Engineer: Which surface of the target, a YtkA-like domain-containing protein from the Rhizobium/Agrobacterium group, does this nanobody cover?

Target: MNRTLSSGRAVLLLGLLAMNPVSAGAAAQDYEFTLLKSDIRQSRNAMVELRMTDRRSGAPVSDAIIFNTALDMAPDGMPDMGAAIEPVGSSEPGVYHFKADLSMAGGWRLRIGVMIQGEPEPVERDLILKVSP

Starting nanobody: DVQLVESGGGLVQAGGSLRLSCAASGFTFSSYNMYWGRQAPGKGREWVSDITPDGRPTYYASSVKGRFTISRDNAKNTLYLQMNNLKPEDTALYYCVKLDKDGGHLRLVWGQGTQVTVSS

In silico complex, binder last:
């Protein structure tokens, strides 16, 4: 008579577990984004270099689509202070180059969005760099 | 509601050409980056190309660079992919894709796809 009680509770618990938002961050956890230099001299034509690695295999992430890049000075409390940045190519598998207008010294946040081959969803990352006089 | 309807696929011999179209509706087409993706039989989806709202391509997969050209006509709400010198490995279902931001979250909206089959 009481063998069906667990099935009703399991349905409720299953529904709550199925709605867990862990999947939204799973792809970001699989990839490592590393600035080759995180301390960059002030320049209107600064070179920013980013390495993307698949954390699971250690392989470089080549042939990614960079669909969004943005710079701001949020680390120095000035999130409305932005700067121009654009991708300018890749010199080797997993290493991506950007030209940036880093004419103001201080702390900068690089916000980057990429589409990675084989991944159904975009990957977003915030990276911190310091611009020195 | 966002709709992306691809057309122009078909059977073509190796070395041939096709032009794919994607009719877009339900959003301000001229304000968004647009993408082509594809899925070969038995394989995962891969990115082919992208284009900015003002019509500047910024990415081509290495396997298609120099052979494929993405373009758009914002007056007609239409995205295009010109495919030249087609190879058997280009055989795939080709998708028009929009990157959408919903409540602070990025997500992809995929069309239904148009089949391209390249025979040798």
């Amino acid at each position: 008579m009481n063998r069906t009680l667990s099935s009703g509770r399991a349905v409720l618990l299953l529904g709550l577990l199925a709605m867990n938002p862990v999947s939204a961050g799973a792809a970001a956890q699989d990839y490592e984004f590393t600035l080759l230099k995180s301390d960059i001299r002030q320049s209107r034509n600064a070179m920013v270099e980013l390495r993307m690695t698949d954390r699971r295999s250690g392989a470089p992430v080549s042939d990614a689509i960079i669909f969004n890049t943005a710079l701001d000075m949020a680390p120095d409390g000035m999130p409305d202070m932005g700067a121009a940045i654009e991708p300018v190519g890749s010199s080797e598998p997993g290493v991506y180059h950007f030209k940036a207008d880093l004419s103001m010294a201080g702390g900068w946040r690089l916000r980057i969005g990429v589409m990675i081959q084989g991944e159904p969803e975009p990957v977003e990352r915030d990276l911190i760099l310091k611009v020195s006089p | 509601d966002v709709q992306l309807v691809e057309s122009g696929g078909g059977l073509v011999q190796a070395g041939g050409s096709l032009r794919l179209s994607c009719a877009a509706s339900g959003f301000t087409f001229s304000s968004y980056n647009m993408y082509w993706g594809r899925q070969a039989p038995g394989k995962g989806r891969e990115w082919v190309s992208d284009i900015t709202p003002d019509g500047r391509p910024t990415y081509y997969a290495s396997s298609v660079k120099g052979r494929f050209t993405i373009s758009r006509d914002n007056a007609k709400n239409t995205l295009y992919l010109q495919m030249n010198n087609l190879k058997p490995e280009d055989t795939a279902l080709y998708y028009c894709v929009k990157l959408d931001k919903d409540g602070g979250h990025l997500r992809l909206v995929w069309g239904q796809g148009t089949q391209v089959t390249v025979s040798s």

Analyst: It covers strands bearing the target's hydrophobic Ile65, Phe67 and Met115, bordered by Asp63, Gln117, Pro122 and Glu124. Numbering runs sequentially along each chain, with no antibody scheme. Every structure and binding effect here is computed, not measured.

Engineer: The starting design is our incumbent. What does Y59L do in CDR2?

Analyst: The binder's Tyr59 hydrogen-bonds to target Asp63 and Gln117 and rests against Asp63 and Ile65. The swap scores about level. In a shifted pose, leucine contacts target Asp63, Ala64 and Ile65, while binder Tyr35 and Asp50 settle against that isoleucine, perhaps offsetting the lost bonds.

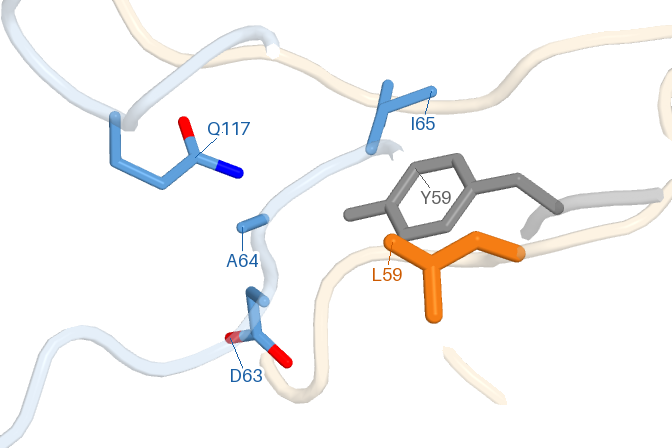
Y59L, with the old side chain gray, the new one orange, and target Asp63, Ala64, Ile65 and Gln117 blue. The close-ups each come from a single predicted structure, whose polar contacts are dashed; a bond that most other predictions lack is treated as absent in the text.

Engineer: And N33H+L99N?

Analyst: Asn33 in CDR1 grazes target Phe67, and Leu99 in CDR3 lies against target Phe67 and Met115. The pair is predicted to impair binding. No reliable pose emerges. A polar amide may suit that hydrophobic patch poorly, but either swap could be responsible.

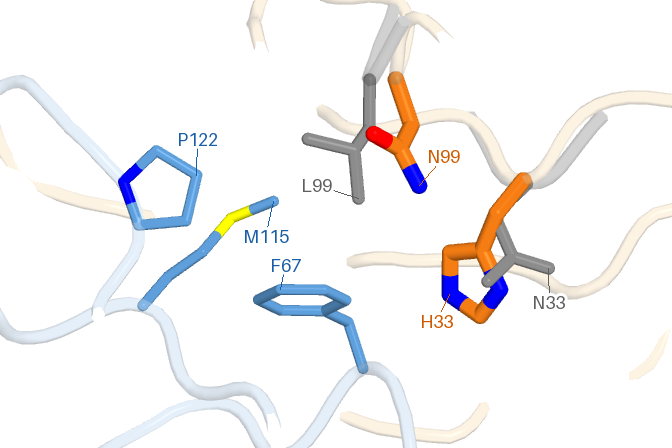
N33H+L99N laid onto the earlier pose, with target Phe67, Met115 and Pro122.

Engineer: What about Y59S?

Analyst: This also removes the tyrosine touching target Asp63, Ile65 and Gln117, and predicted binding hardly changes. Serine only brushes target Ile65, but the pose shifts, possibly compensating: binder Asp50 meets that isoleucine and binder Ser62 hydrogen-bonds to target Asp63.

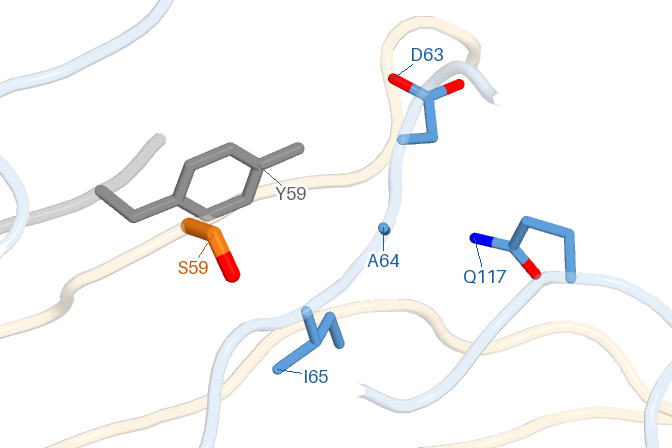
Y59S beside target Asp63, Ala64, Ile65 and Gln117.

Engineer: How does Y35P fare in CDR1?

Analyst: The binder's Tyr35 leans on target Met115. The swap is computed to be neutral. Proline keeps that contact and binder Asp50 gains one with target Ile65, so the aromatic ring seems dispensable here.

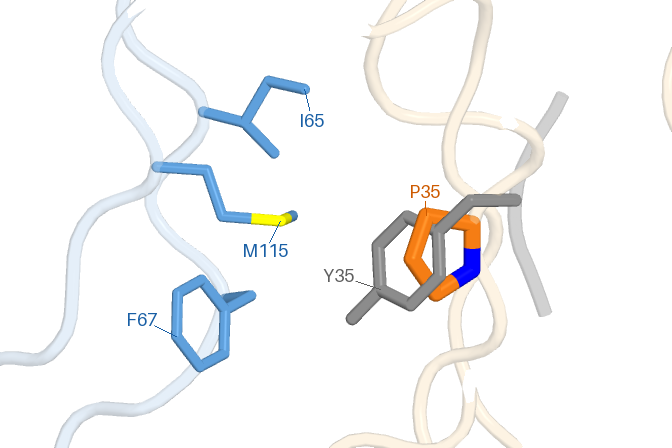
Y35P beside target Ile65, Phe67 and Met115.

Engineer: And Y59L+L106V?

Analyst: Besides the tyrosine at target Asp63, Ile65 and Gln117, this replaces CDR3's Leu106, which touches target Phe67 and Glu124. It scores alongside the incumbent, though the pose is too uncertain to explain why.

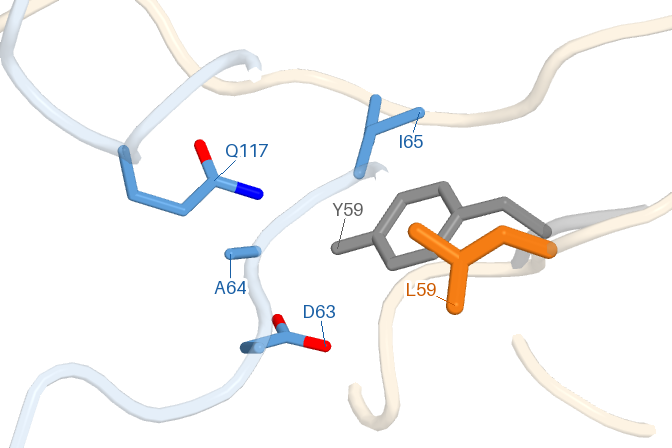
Y59L laid onto the earlier pose, with target Asp63, Ala64, Ile65 and Gln117.

Engineer: What happens with Y59G+L99V+R107K?

Analyst: The binder's Tyr59 bonds to target Asp63 and Gln117, its Leu99 covers target Phe67 and Met115, and its Arg107 has no lasting contact. The trial scores below the incumbent, without a dependable pose. Smaller side chains may cost packing, but the effects cannot be separated.

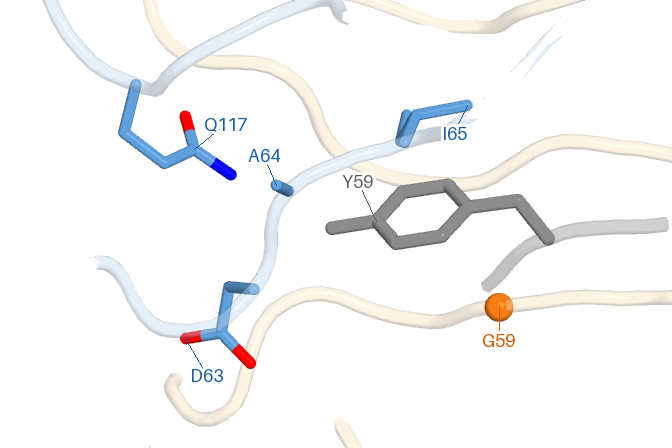
Y59G beside target Asp63, Ala64, Ile65 and Gln117.

Engineer: How about D50F+Y59W?

Analyst: The binder's Asp50 skims target Ile65, which its Tyr59 also contacts. Predicted binding stays about the same. Both new rings meet that isoleucine, and tryptophan touches target Asp63 and hydrogen-bonds to the target's Ala64 backbone. These contacts may merely replace what tyrosine provides.

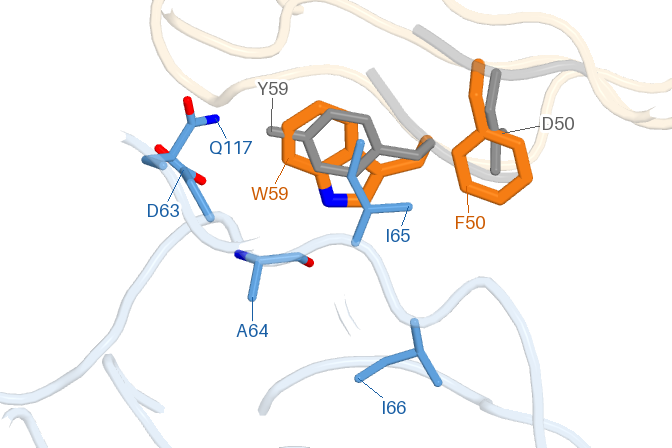
D50F+Y59W beside target Asp63, Ala64, Ile65, Ile66 and Gln117.

Engineer: And Y35G+Y59F?

Analyst: The first tyrosine rests on target Met115, and the second bonds to target Asp63 and Gln117. The combination is computed to be unfavorable, with no trustworthy pose. Since binder position 59 tolerates several replacements, lost packing or added flexibility from glycine is a plausible but unproven cause.

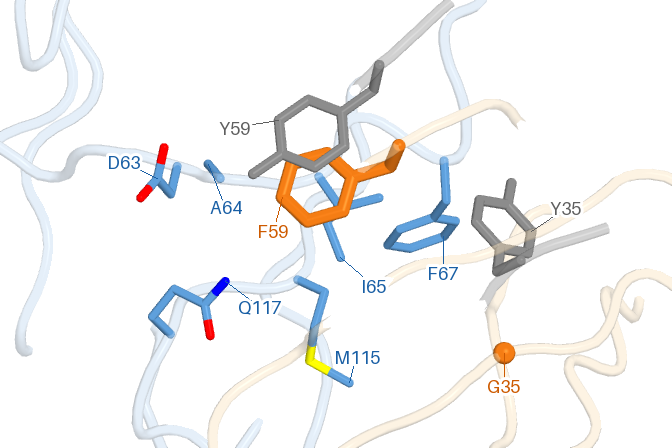
Y35G+Y59F beside target Asp63, Ala64, Ile65, Phe67, Met115 and Gln117.

Engineer: What does R107Y do?

Analyst: Arg107 in CDR3 has no stable partner on the target. The swap scores roughly even. Tyrosine finds no partner either, which probably explains the indifference.

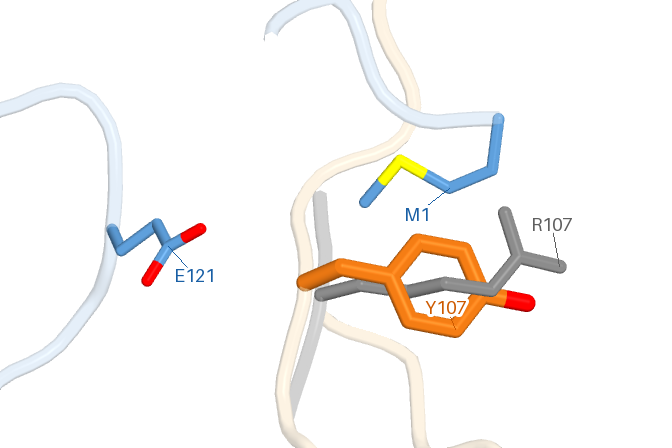
R107Y with target Met1 and Glu121.

Engineer: What about N33P+Y35D?

Analyst: The binder's Asn33 lightly touches target Phe67, and its Tyr35 sits against target Met115. This trial scores below the incumbent. The pose is unresolved, but a charge beside methionine could be costly, as could proline's constraint on CDR1.

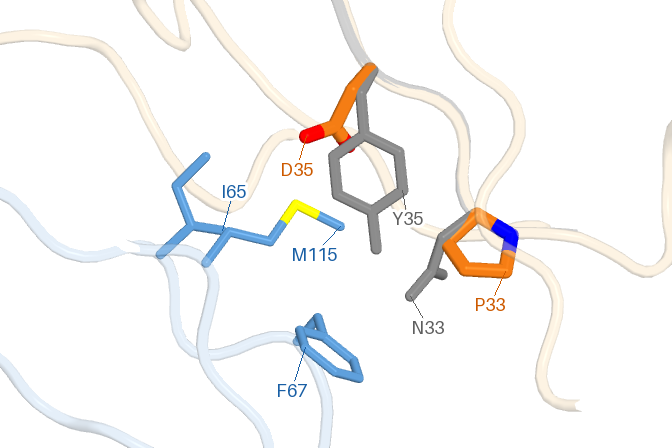
N33P+Y35D laid onto the earlier pose, with target Ile65, Phe67 and Met115.

Engineer: And T52K+Y59Q+L108N?

Analyst: The binder's Thr52 makes no consistent contact, its Tyr59 engages target Asp63, Ile65 and Gln117, and its Leu108 touches target Pro122. Together the swaps are predicted to improve binding greatly, and all three enter the new incumbent.

Lys52 just reaches target Phe67. Gln59 contacts target Ile65 and hydrogen-bonds to the target's Ile66 backbone. Asn108 lies against target Met115, bonds to the target's Pro120 backbone, and uses its own backbone to bond to target Glu121. Framework Trp47 adds bonds to the target backbone at Ile116 and Glu119, plus contact with Pro120. These directional bonds may fix the binder in place, though no single swap can take the credit.

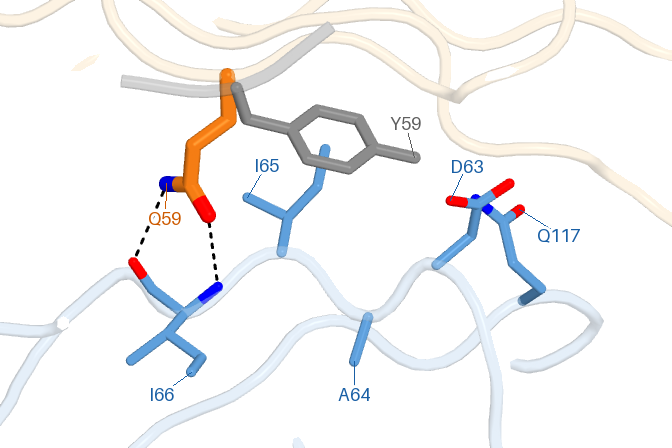
Y59Q beside target Asp63, Ala64, Ile65, Ile66 and Gln117.

Engineer: How does L106F fare on that incumbent?

Analyst: The binder's Leu106 now touches target Phe67, Pro122 and Glu124. The swap is computed to be favorable and is kept. Phenylalanine retains those contacts, reaches target Asn68 and bonds through its backbone to target Glu124, which also gains a bond from binder His105. The broader ring likely fills this surface better.

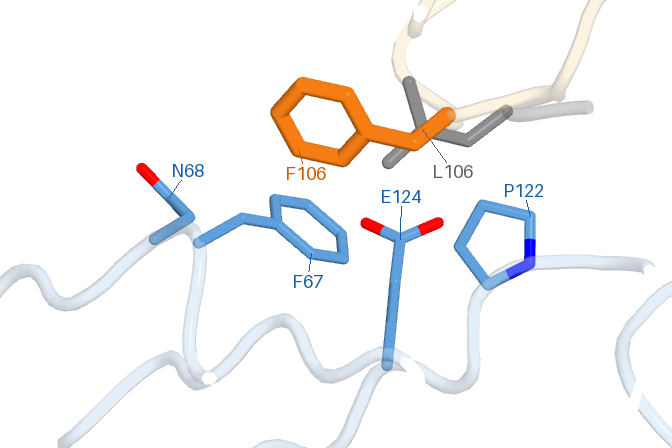
L106F beside target Phe67, Asn68, Pro122 and Glu124.

Engineer: What about Q59Y+L99F?

Analyst: In this incumbent, binder Gln59 contacts target Ile65 and bonds to the target's Ala64 backbone, while binder Leu99 covers target Phe67 and Met115. The pair scores far below it, with no credible pose. Losing glutamine's bond or crowding the patch with rings might be responsible.

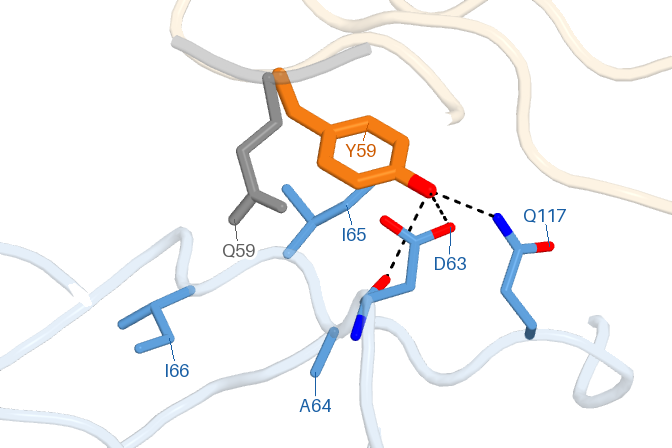
Q59Y beside target Asp63, Ala64, Ile65, Ile66 and Gln117.

Engineer: And Y35F+R107I?

Analyst: The binder's Tyr35 rests on target Met115, and its Arg107 grazes target Glu121 and Pro122. This variant scores above the incumbent and replaces it. Phe35 contacts both target Phe67 and Met115, while Ile107 stays as peripheral as arginine. Shedding the hydroxyl may suit the hydrophobic patch, but neither swap is tested alone.

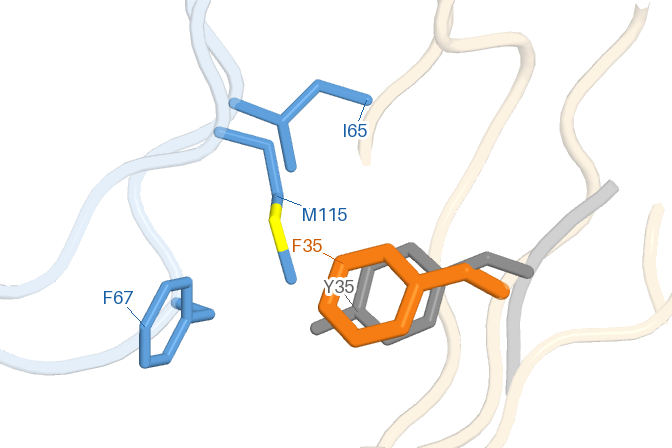
Y35F beside target Ile65, Phe67 and Met115.

Engineer: What happens with D50L+I107W+N108R?

Analyst: The binder's Asp50 meets target Ile65, and its Ile107 brushes target Glu121 and Pro122. Its Asn108 contacts target Met115 and Pro122 and bonds to Pro120 and Glu121. The trial is predicted to impair binding severely. No pose is reliable, though long, charged arginine may not fit where asparagine does.

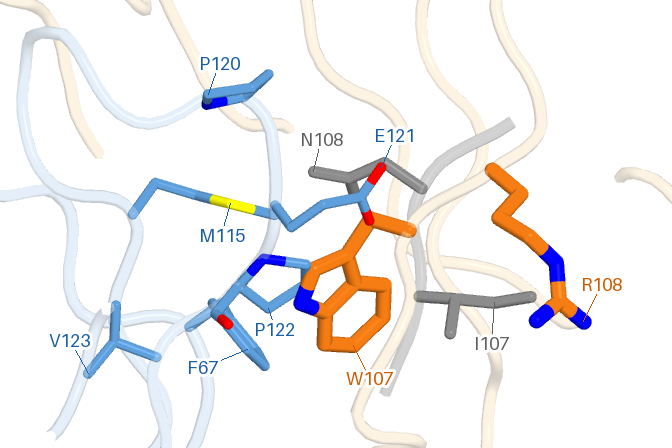
I107W+N108R laid onto the earlier pose, with target Phe67, Met115, Pro120, Glu121, Pro122 and Val123.

Engineer: How about F106Y+I107F+N108Y?

Analyst: The binder's Phe106 spans target Phe67, Asn68, Pro122 and Glu124, its Ile107 skims target Glu121 and Pro122, and its Asn108 bonds to target Pro120 and Glu121. The set is computed to be strongly unfavorable. Both tyrosines still touch the target, but the hydrogen bonds at their positions vanish, as does contact with target Asn68. Binder Trp47 loses target Glu119 and Pro120, and binder His105 loses its bond to target Glu124. Extra bulk probably disrupts this network.

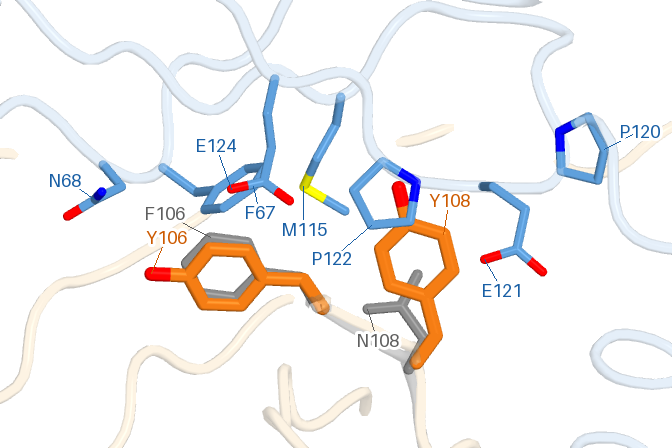
F106Y+N108Y, with the old binder laid onto the new pose, beside target Phe67, Asn68, Met115, Pro120, Glu121, Pro122 and Glu124.

Engineer: Which design ranks highest overall?

Analyst: The one carrying Y35F+T52K+Y59Q+L106F+R107I+L108N, which scores far above the start and has a confidently modelled interface.

Final nanobody: DVQLVESGGGLVQAGGSLRLSCAASGFTFSSYNMFWGRQAPGKGREWVSDIKPDGRPTQYASSVKGRFTISRDNAKNTLYLQMNNLKPEDTALYYCVKLDKDGGHFINVWGQGTQVTVSS

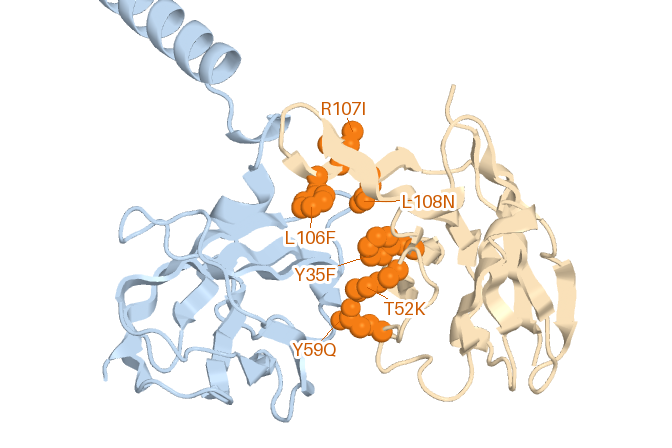
The final complex, target pale blue and binder pale orange, with side chains that differ from the start as orange spheres.

Engineer: So what does this target want from a binder?

Analyst: The predictions favor hydrophobic cover over target Phe67 and Met115, supplied by binder Phe35, Leu99 and Phe106. Around it, they favor amides that bond to the target's backbone, binder Gln59 and Asn108, although those arrive together with Lys52. Framework Arg45, Trp47 and Trp110 hold the target loop from Gln117 to Pro120, while binder Ser62 and His105 bond to target Asp63 and Glu124, respectively. Binder position 107 makes little contact.

The warnings all come from combined swaps, so they are tentative. The predictions disfavor glycine or aspartate at binder position 35, replacing its Leu99, and bulky residues in place of its Gln59 or Asn108 once the backbone bonds are established.